# Reshaping a minibinder against a bacterial nucleotidyltransferase domain

The binder covered a patch of helices, strands and loops on a bacterial nucleotidyltransferase domain-containing protein. This surface offered an exposed tryptophan among positively charged side chains, with a mix of nonpolar and polar residues nearby.

Target sequence: MNPKKIDLSQIINAILREVDAEKVILFGSRARGDNKPTSDLDLLVIEKGKFSKERSRWNETKKIRMALKDYKISKDILVFTEEEVNYWKDSINHIIPTCLEEGKVLYERS

Starting binder, 73 residues: HIDYAELVEEGRENNKYGPLYDAVFDAAEGSEELDEKGEELIDAFDRYAILKEDVDPAEVTALADEFQDAVNQ

This is the structural model for those sequences.
């Protein structure tokens, strides 16, 4: 039985139903094009505003991961605020510059 | 058998966060206790491994061990 193929359009729609994202960036091997069918799904989800007790990084990440649970591959889902992305974007040895440099923007709010 | 403390260190060392997240969110599904402990562990892990804050590694390992113990009950 073959695993279901990754459908980025459906993944983006599932994410947008759960969180108020400003941008979603694919990074890692799938963005570079050197992935295998079993490669991780690496996504950076960027949201406006600061996290709070009612909107925590944990709860935002949980909602996304639950929406994608039927994909049976490892998922590296990073949820950052715009402020955090701006703070880290020029930092050596941080994942954010890597995401911005190699990533492909799958969704951006108009 | 999942070793949560090992996944914490792999995340820090390799900038690879998915394995710990997968393991913790899968274990916490449907469990209020594990959801609360998982949030505590992931909040500390995020500061330690993603934000690179000056967090005591032993504090994060202790939370991973506490989560492990709860899973094993």
């Amino acid at each position: 039985m073959n695993p279901k193929k990754i459908d980025l359009s459906q993944i983006i729609n599932a994410i947008l139903r759960e969180v108020d994202a400003e941008k979603v960036i694919l990074f890692g091997s799938r963005a570079r094009g050197d992935n295998k069918p079993t490669s991780d799904l690496d996504l950076l989800v960027i949201e406006k505003g600061k996290f709070s007790k009612e909107r925590s990084r944990w709860n935002e990440t949980k909602k996304i991961r639950m929406a994608l649970k039927d994909y049976k591959i490892s998922k590296d889902i990073l949820v950052f605020t715009e402020e955090e992305v701006n703070y880290w974007k020029d930092s050596i040895n941080h994942i954010i510059p890597t995401c911005l440099e190699e990533g492909k923007v799958l969704y951006e709010r108009s | 058998h999942i070793d949560y403390a090992e996944l914490v260190e792999e995340g820090r060392e390799n900038n690879k966060y998915g394995p710990l997240y997968d393991a913790v969110f899968d274990a916490a599904e449907g469990s209020e206790e594990l959801d609360e402990k998982g949030e505590e562990l992931i909040d500390a892990f995020d500061r330690y491994a993603i934000l690179k804050e000056d967090v005591d590694p032993a504090e994060v390992t202790a939370l991973a061990d506490e989560f492990q113990d709860a899973v094993n009950q």

All structures and outcomes described here were computed rather than measured. Each design was built from, and compared with, the best one so far, called the incumbent.

## 1. Glu29 to Asp and Asp35 to Arg

Changing Glu29 to Asp and Asp35 to Arg was predicted to leave binding about the same. Loop position 29 lost its salt bridge to target Lys69. On helix 3, Arg35 still lay against target Trp58 but could not pair with target Lys62. New contacts elsewhere may have compensated, and the starting binder remained the incumbent.

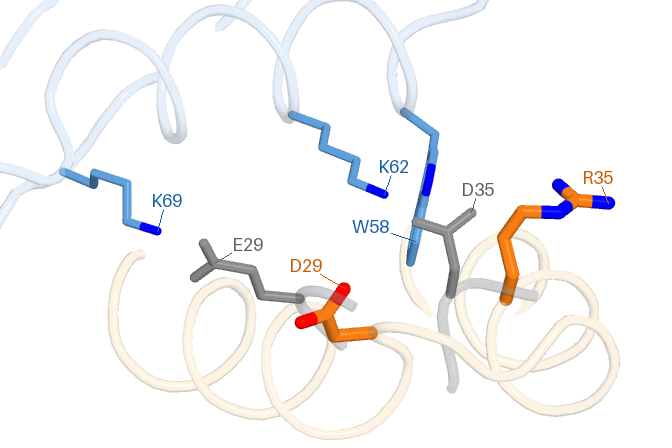
Glu29 to Asp and Asp35 to Arg, with old side chains in gray, new ones in orange, and target Trp58, Lys62 and Lys69 in blue. These views use one predicted model apiece and draw its polar contacts as dashes; the discussion ignores those that don't recur across predictions.

## 2. Glu29 to Pro and Asp35 to Glu

With Glu29 changed to Pro and Asp35 to Glu, the predicted strength of binding held roughly steady. Glu35 kept the salt bridge to target Lys62 but no longer rested on target Trp58. Pro29 made no lasting contact, again suggesting that the link to target Lys69 was dispensable. Neither substitution was kept.

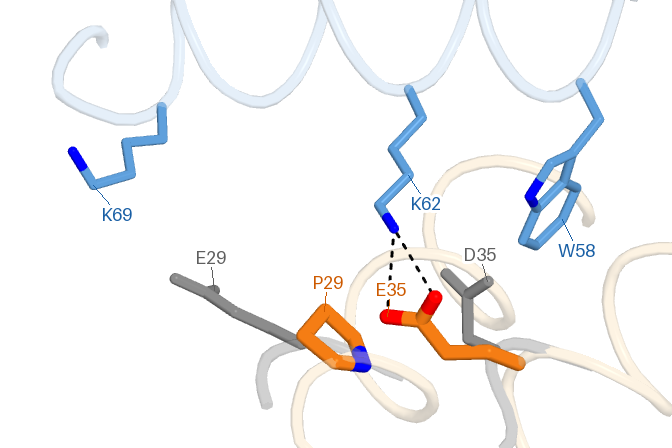
Glu29 to Pro and Asp35 to Glu, beside target Trp58, Lys62 and Lys69.

## 3. Phe25 to Tyr and Asp35 to Gly

Replacing Phe25 with Tyr and Asp35 with Gly rendered the modelled binder about as sticky as before. On helix 2, Tyr25 preserved the ring's packing against target Trp58, Thr61, Lys62 and Arg65, and added a hydrogen bond to that tryptophan's backbone. Gly35 gave up the salt bridge and most of its packing. Gain and loss may have cancelled, and the incumbent stayed.

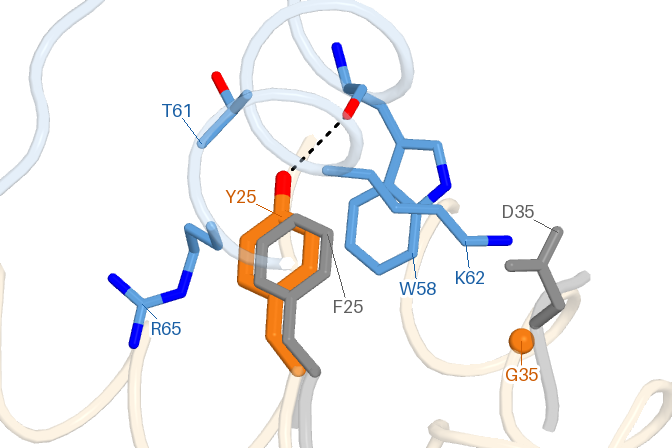
Phe25 to Tyr and Asp35 to Gly, with target Trp58, Thr61, Lys62 and Arg65.

## 4. Asn15 to Gly

Asn15 to Gly was predicted to make the binder bind far better. In the loop before helix 2, Asn15 had only grazed target Asp76 and Asn93, whereas Gly15 formed a backbone-to-backbone hydrogen bond with target Ile95. The binder shifted, and its Tyr17 left target Leu78 to pack against target Phe80 and His94, also hydrogen bonding to the histidine.

Glycine has no side chain and permits unusual backbone angles, which probably let the loop settle closer. This design became the incumbent, despite losing a salt bridge between binder Lys16 and target Asp40.

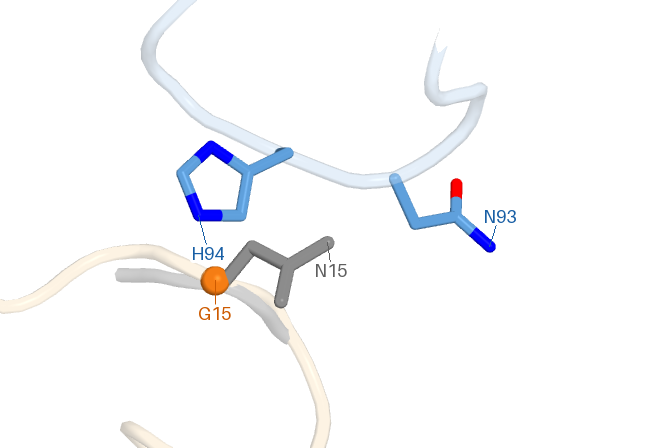
Asn15 to Gly near target Asn93 and His94, with the old binder overlaid on the new pose.

## 5. Gly15 to Gln and Asp26 to Glu

For the variant changing Gly15 to Gln and Asp26 to Glu, predicted binding weakened. Gln15 still touched target Ile95 and hydrogen bonded to its backbone, but the backbone-to-backbone link was gone. The binder moved, taking its Tyr17 off target Phe80 and His94. On helix 2, Glu26 lost the salt bridge to target Arg65. Either substitution could have been responsible, and both were dropped.

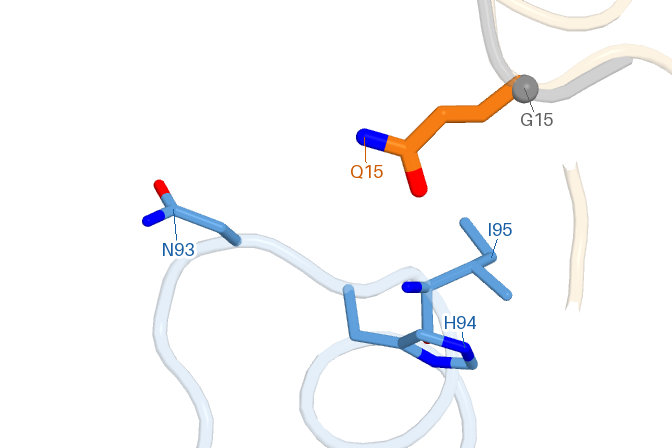
Gly15 to Gln beside target Asn93, His94 and Ile95, with the old binder overlaid on the new pose.

## 6. Val24 to Trp

Val24 to Trp left the binder much less sticky in the prediction. Both side chains packed from helix 2 against target Trp58, but with tryptophan, binder Gly15 and Tyr17 lost their hold on target Ile95. The bulky ring may have disturbed the fit farther along the interface. Valine stayed.

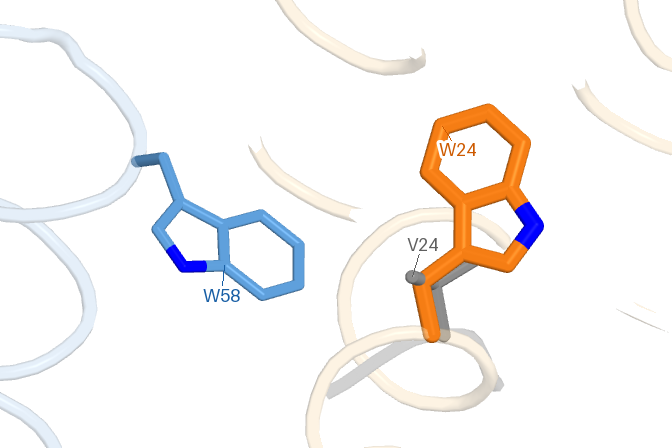
Val24 to Trp against target Trp58.

## 7. Phe25 to Leu

Phe25 to Leu was expected to make the binder bind worse. Leucine still reached target Trp58, Lys62 and Arg65 but missed Thr61, and binder Gly15 lost its hydrogen bond. A broad aromatic ring, whether Phe or Tyr, seemed to fill this site better, so Phe25 was retained.

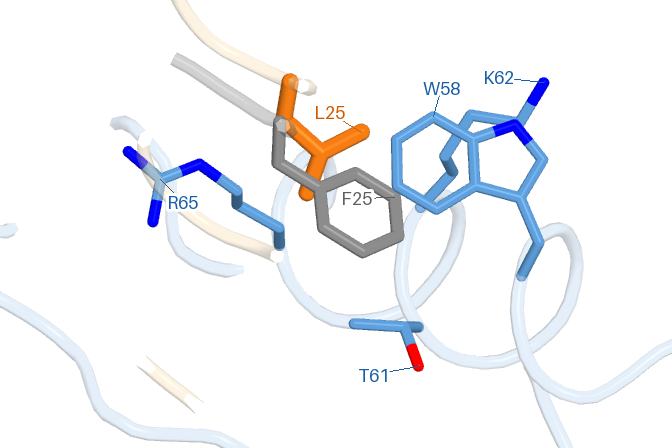
Phe25 to Leu among target Trp58, Thr61, Lys62 and Arg65.

## 8. Asp46 to Tyr

For the Asp46 to Tyr variant, computed binding strength fell sharply. On helix 3, Asp46 had formed a salt bridge with target Arg57. Tyrosine hydrogen bonded to that arginine and reached target Phe80, but the binder shifted, breaking contacts made by its Gly15 and Tyr17. Extra packing apparently could not repay the lost charge pair and altered fit, and the design was set aside.

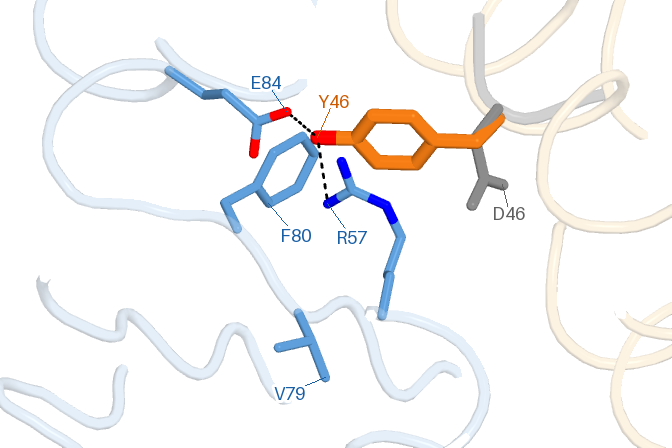
Asp46 to Tyr with target Arg57, Phe80 and Glu84, the old binder overlaid on the new pose.

## 9. Asp35 to Leu and Gly38 to Ala

Together, Asp35 to Leu and Gly38 to Ala made the modelled binder far less sticky. Leu35 lost the salt bridge to target Lys62 and only brushed target Trp58, while Ala38, also on helix 3, now pressed against that ring. The binder shifted and its Gly15 hydrogen bond broke. Since position 35 had tolerated varied residues earlier, crowding by alanine was a plausible but unproven cause. Neither was kept.

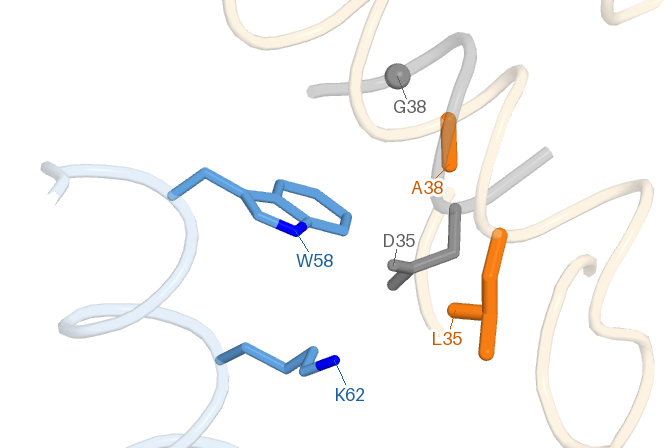
Asp35 to Leu and Gly38 to Ala, beside target Trp58 and Lys62.

## 10. Asp22 to Glu

Asp22 to Glu was predicted to make the binder bind better. On helix 2, aspartate had paired with target Arg65 but sat close to the like charge of target Asp76. The longer glutamate instead packed against target Ser74 and hydrogen bonded to it. Relief from repulsion probably helped outweigh the lost salt bridge, and Glu22 joined Gly15 in the incumbent.

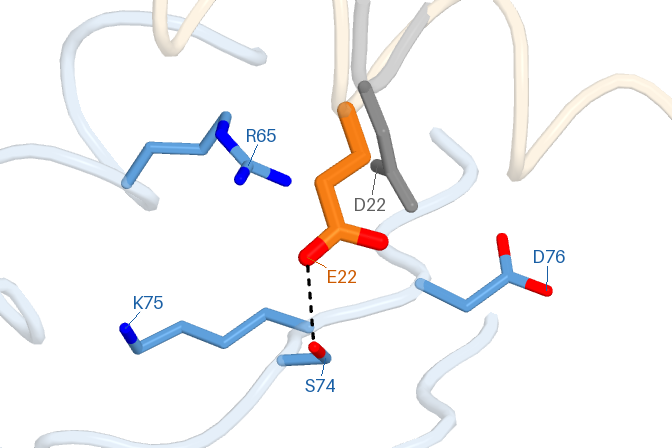
Asp22 to Glu with target Arg65, Ser74, Lys75 and Asp76.

## 11. Ala49 to Tyr and Ile50 to Leu

With Ala49 changed to Tyr and Ile50 to Leu on helix 3, predicted binding dropped steeply. Ala49 had skimmed target Trp88, and tyrosine found no stable partner. Leu50 kept target Phe80 but lost isoleucine's packing on target Arg57 and Glu84, and its backbone hydrogen bond moved from target Trp88 to His94 as the binder shifted. Isoleucine's branching may have fitted better, though the two effects could not be separated. Both were discarded.

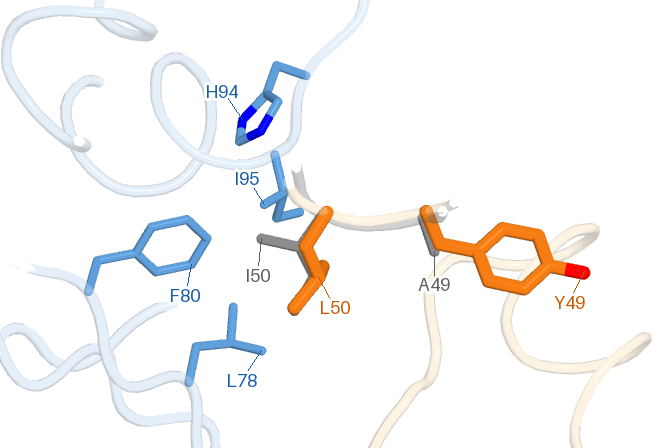
Ala49 to Tyr and Ile50 to Leu near target Leu78, Phe80, His94 and Ile95, with the old binder overlaid on the new pose.

## 12. Tyr17 to Leu

Tyr17 to Leu rendered the binder much less sticky in the model. From helix 2, tyrosine had packed against target Phe80, His94 and Ile95 and hydrogen bonded to the histidine. Leucine, shorter and lacking a hydroxyl, scarcely reached them. The site appeared to need more than a greasy side chain, and Tyr17 stayed.

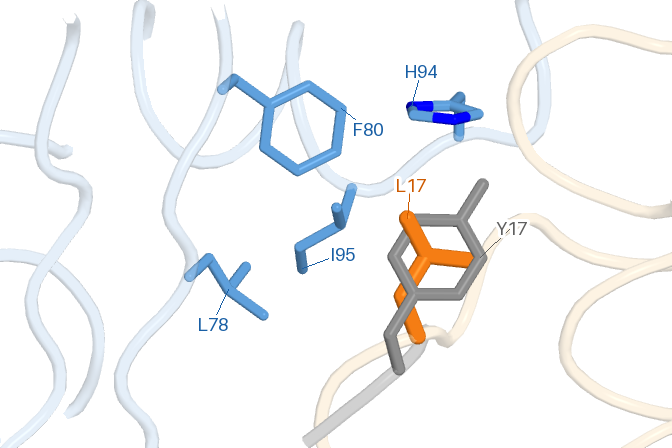
Tyr17 to Leu among target Leu78, Phe80, His94 and Ile95.

## 13. Glu22 to Met and Leu51 to Val

Changing Glu22 to Met and Leu51 to Val was predicted to improve binding. Methionine traded the hydrogen bond to target Ser74 for packing along target Ser74, Lys75 and Asp76. On helix 3, Val51 made only glancing contact with target Glu84, where leucine had packed. A flexible, neutral side chain plausibly suited the spot beside the target's aspartate, but neither substitution was tested alone. Both entered the incumbent.

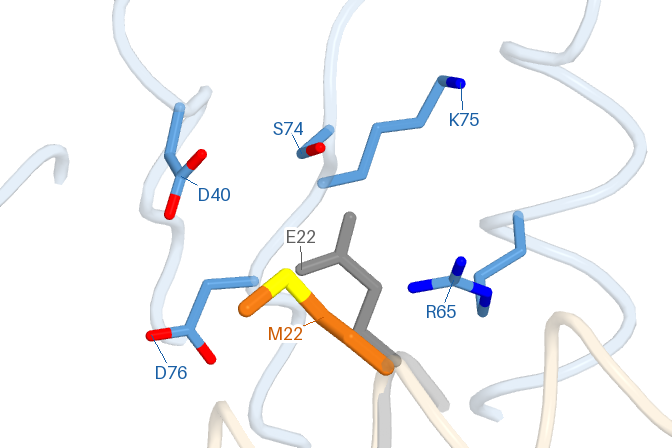
Glu22 to Met with target Arg65, Ser74, Lys75 and Asp76.

## 14. Asp46 to Tyr

When Asp46 to Tyr was tried on this newer incumbent, predicted binding strength shrank greatly. The ring packed against target Arg57 and Phe80 and hydrogen bonded to target Glu84. As before, the salt bridge vanished, the binder shifted and its Gly15 let go of target Ile95, suggesting the same mismatch. Aspartate stayed.

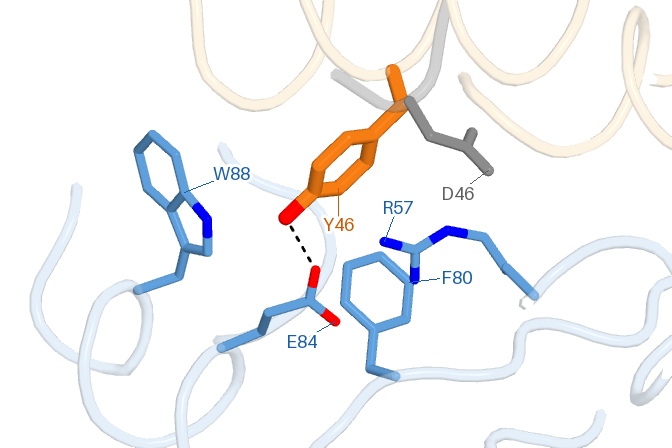
Asp46 to Tyr with target Arg57, Phe80, Glu84 and Trp88.

## 15. Phe25 to Arg and Asp46 to Lys

Phe25 to Arg with Asp46 to Lys left the binder far less sticky by prediction. No reliable bound arrangement emerged, so the new contacts could not be read. Both substitutions put positive charge where the old residues had met target arginines, making repulsion a reasonable guess. The incumbent was unchanged.

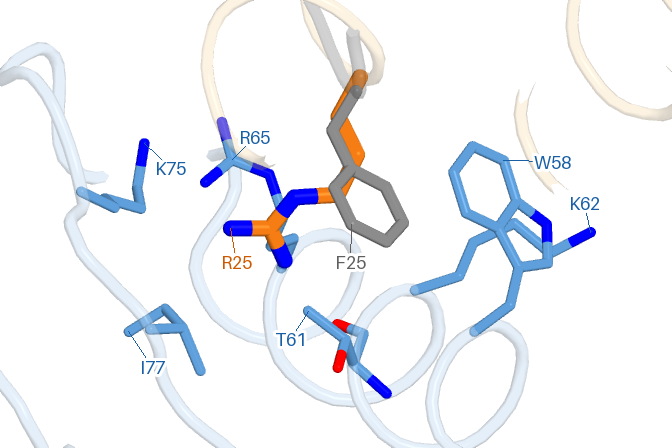
Phe25 to Arg near target Trp58, Thr61, Lys62 and Arg65, with the variant overlaid on the earlier pose.

## 16. Asp46 to Glu and Lys52 to Glu

Asp46 to Glu and Lys52 to Glu were together expected to make the binder bind far worse. Glu46 kept the salt bridge to target Arg57. In the loop after helix 3, Glu52 still rested on target Trp88 and exchanged packing on target Tyr87 for a hydrogen bond. Binder Tyr17, Tyr21 and Ala28 lost some packing, but the local contacts did not explain so large a drop. Neither was kept.

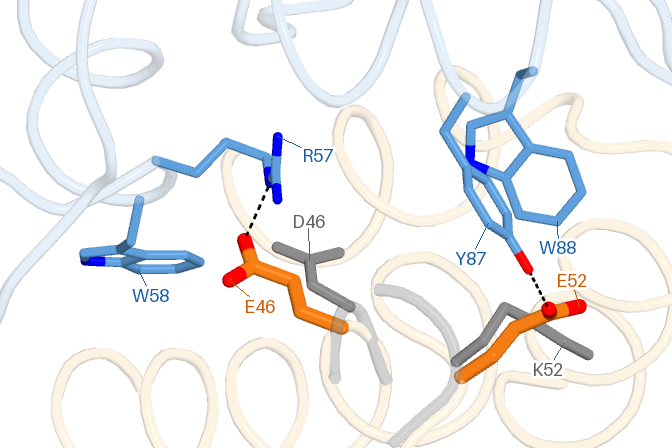
Asp46 to Glu and Lys52 to Glu, with target Arg57, Trp58, Tyr87 and Trp88.

## 17. Asp46 to Arg

For the Asp46 to Arg variant, modelled binding strength fell a long way. The salt bridge gave way to a positive charge close to target Arg57. The binder shifted, and its Gly15 and Lys16 came off target Ile95. Repulsion and added bulk probably both contributed, and Asp46 remained.

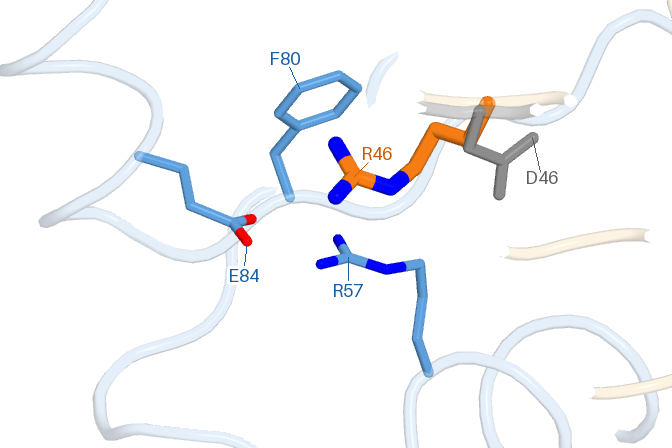
Asp46 to Arg with target Arg57, Phe80 and Glu84, the old binder overlaid on the new pose.

## 18. Gly38 to Ala and Asp54 to Asn

Gly38 to Ala with Asp54 to Asn made the binder much less sticky in the prediction. Loop position 54 had no lasting target contact before or after. Ala38 again pressed on target Trp58, and binder Lys16 slipped off target Ile95. The recurrence hinted that even a methyl group was too much here, although alanine was never tried alone. The design was dropped.

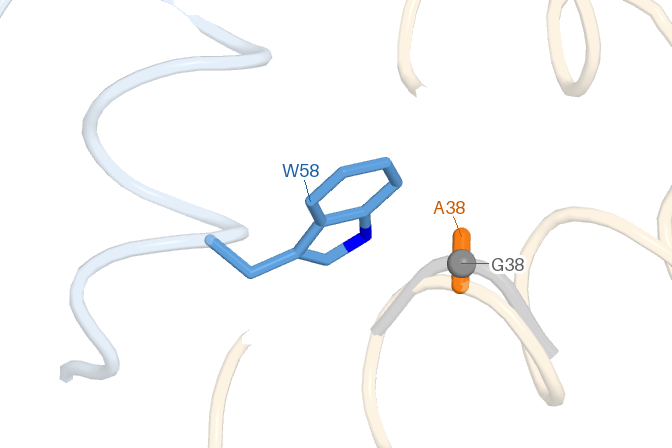
Gly38 to Ala against target Trp58.

## 19. Glu13 to Leu and Gly15 to Gln

Changing Glu13 to Leu and Gly15 to Gln was predicted to make the binder bind far worse. On helix 1, position 13 lost its backbone hydrogen bond to target Asn93. Gln15 only skirted target Asn93, His94 and Ile95, without glycine's backbone link. This fitted a preference for glycine, though Leu13 may have shared the cost. Neither was carried forward.

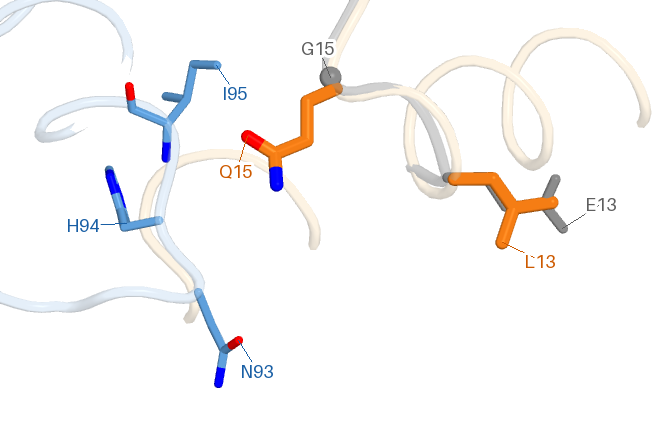
Glu13 to Leu and Gly15 to Gln near target Asn93, His94 and Ile95, with the old binder overlaid on the new pose.

## What the predictions favored

Design 13 was the best overall, carrying Asn15 to Gly, Asp22 to Met and Leu51 to Val. It was predicted to bind far better than the starting binder, with a confidently modelled interface.

Final sequence: HIDYAELVEEGRENGKYGPLYMAVFDAAEGSEELDEKGEELIDAFDRYAIVKEDVDPAEVTALADEFQDAVNQ

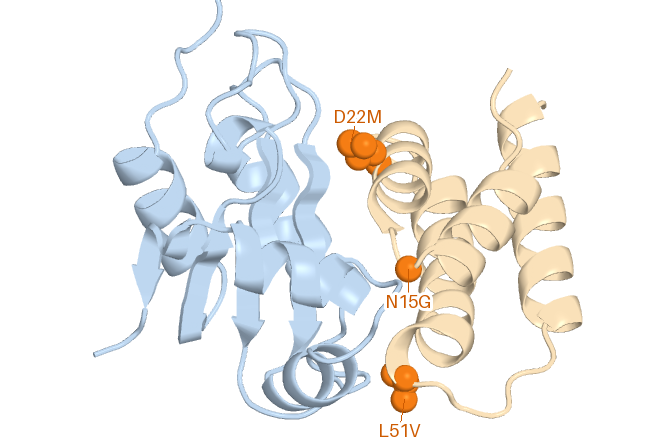
The final complex, with the target in pale blue, the binder in pale orange and side chains that differ from the start as orange spheres.

The predictions favored glycine at binder position 15, bonded backbone to backbone with target Ile95, and tyrosine at 17 against target Phe80 and His94. Many of the weaker predicted binders lost contacts here, even when their substitutions lay far away.

Around target Trp58, they favored an aromatic ring at binder position 25, compact valine at 24 and probably glycine at 38. Target Arg57 was best served by a short acid at binder position 46, with Ile50 packing alongside. At binder position 22, neutral methionine appeared to suit the stretch around target Asp76, though it arrived with Val51. Binder positions 29 and 35 seemed more forgiving, at least in the starting design.

The predictions argued against added bulk beside target Trp58, positive charge facing target Arg57, a short acid near target Asp76, and any local gain that pulled the binder's loop away from target Ile95.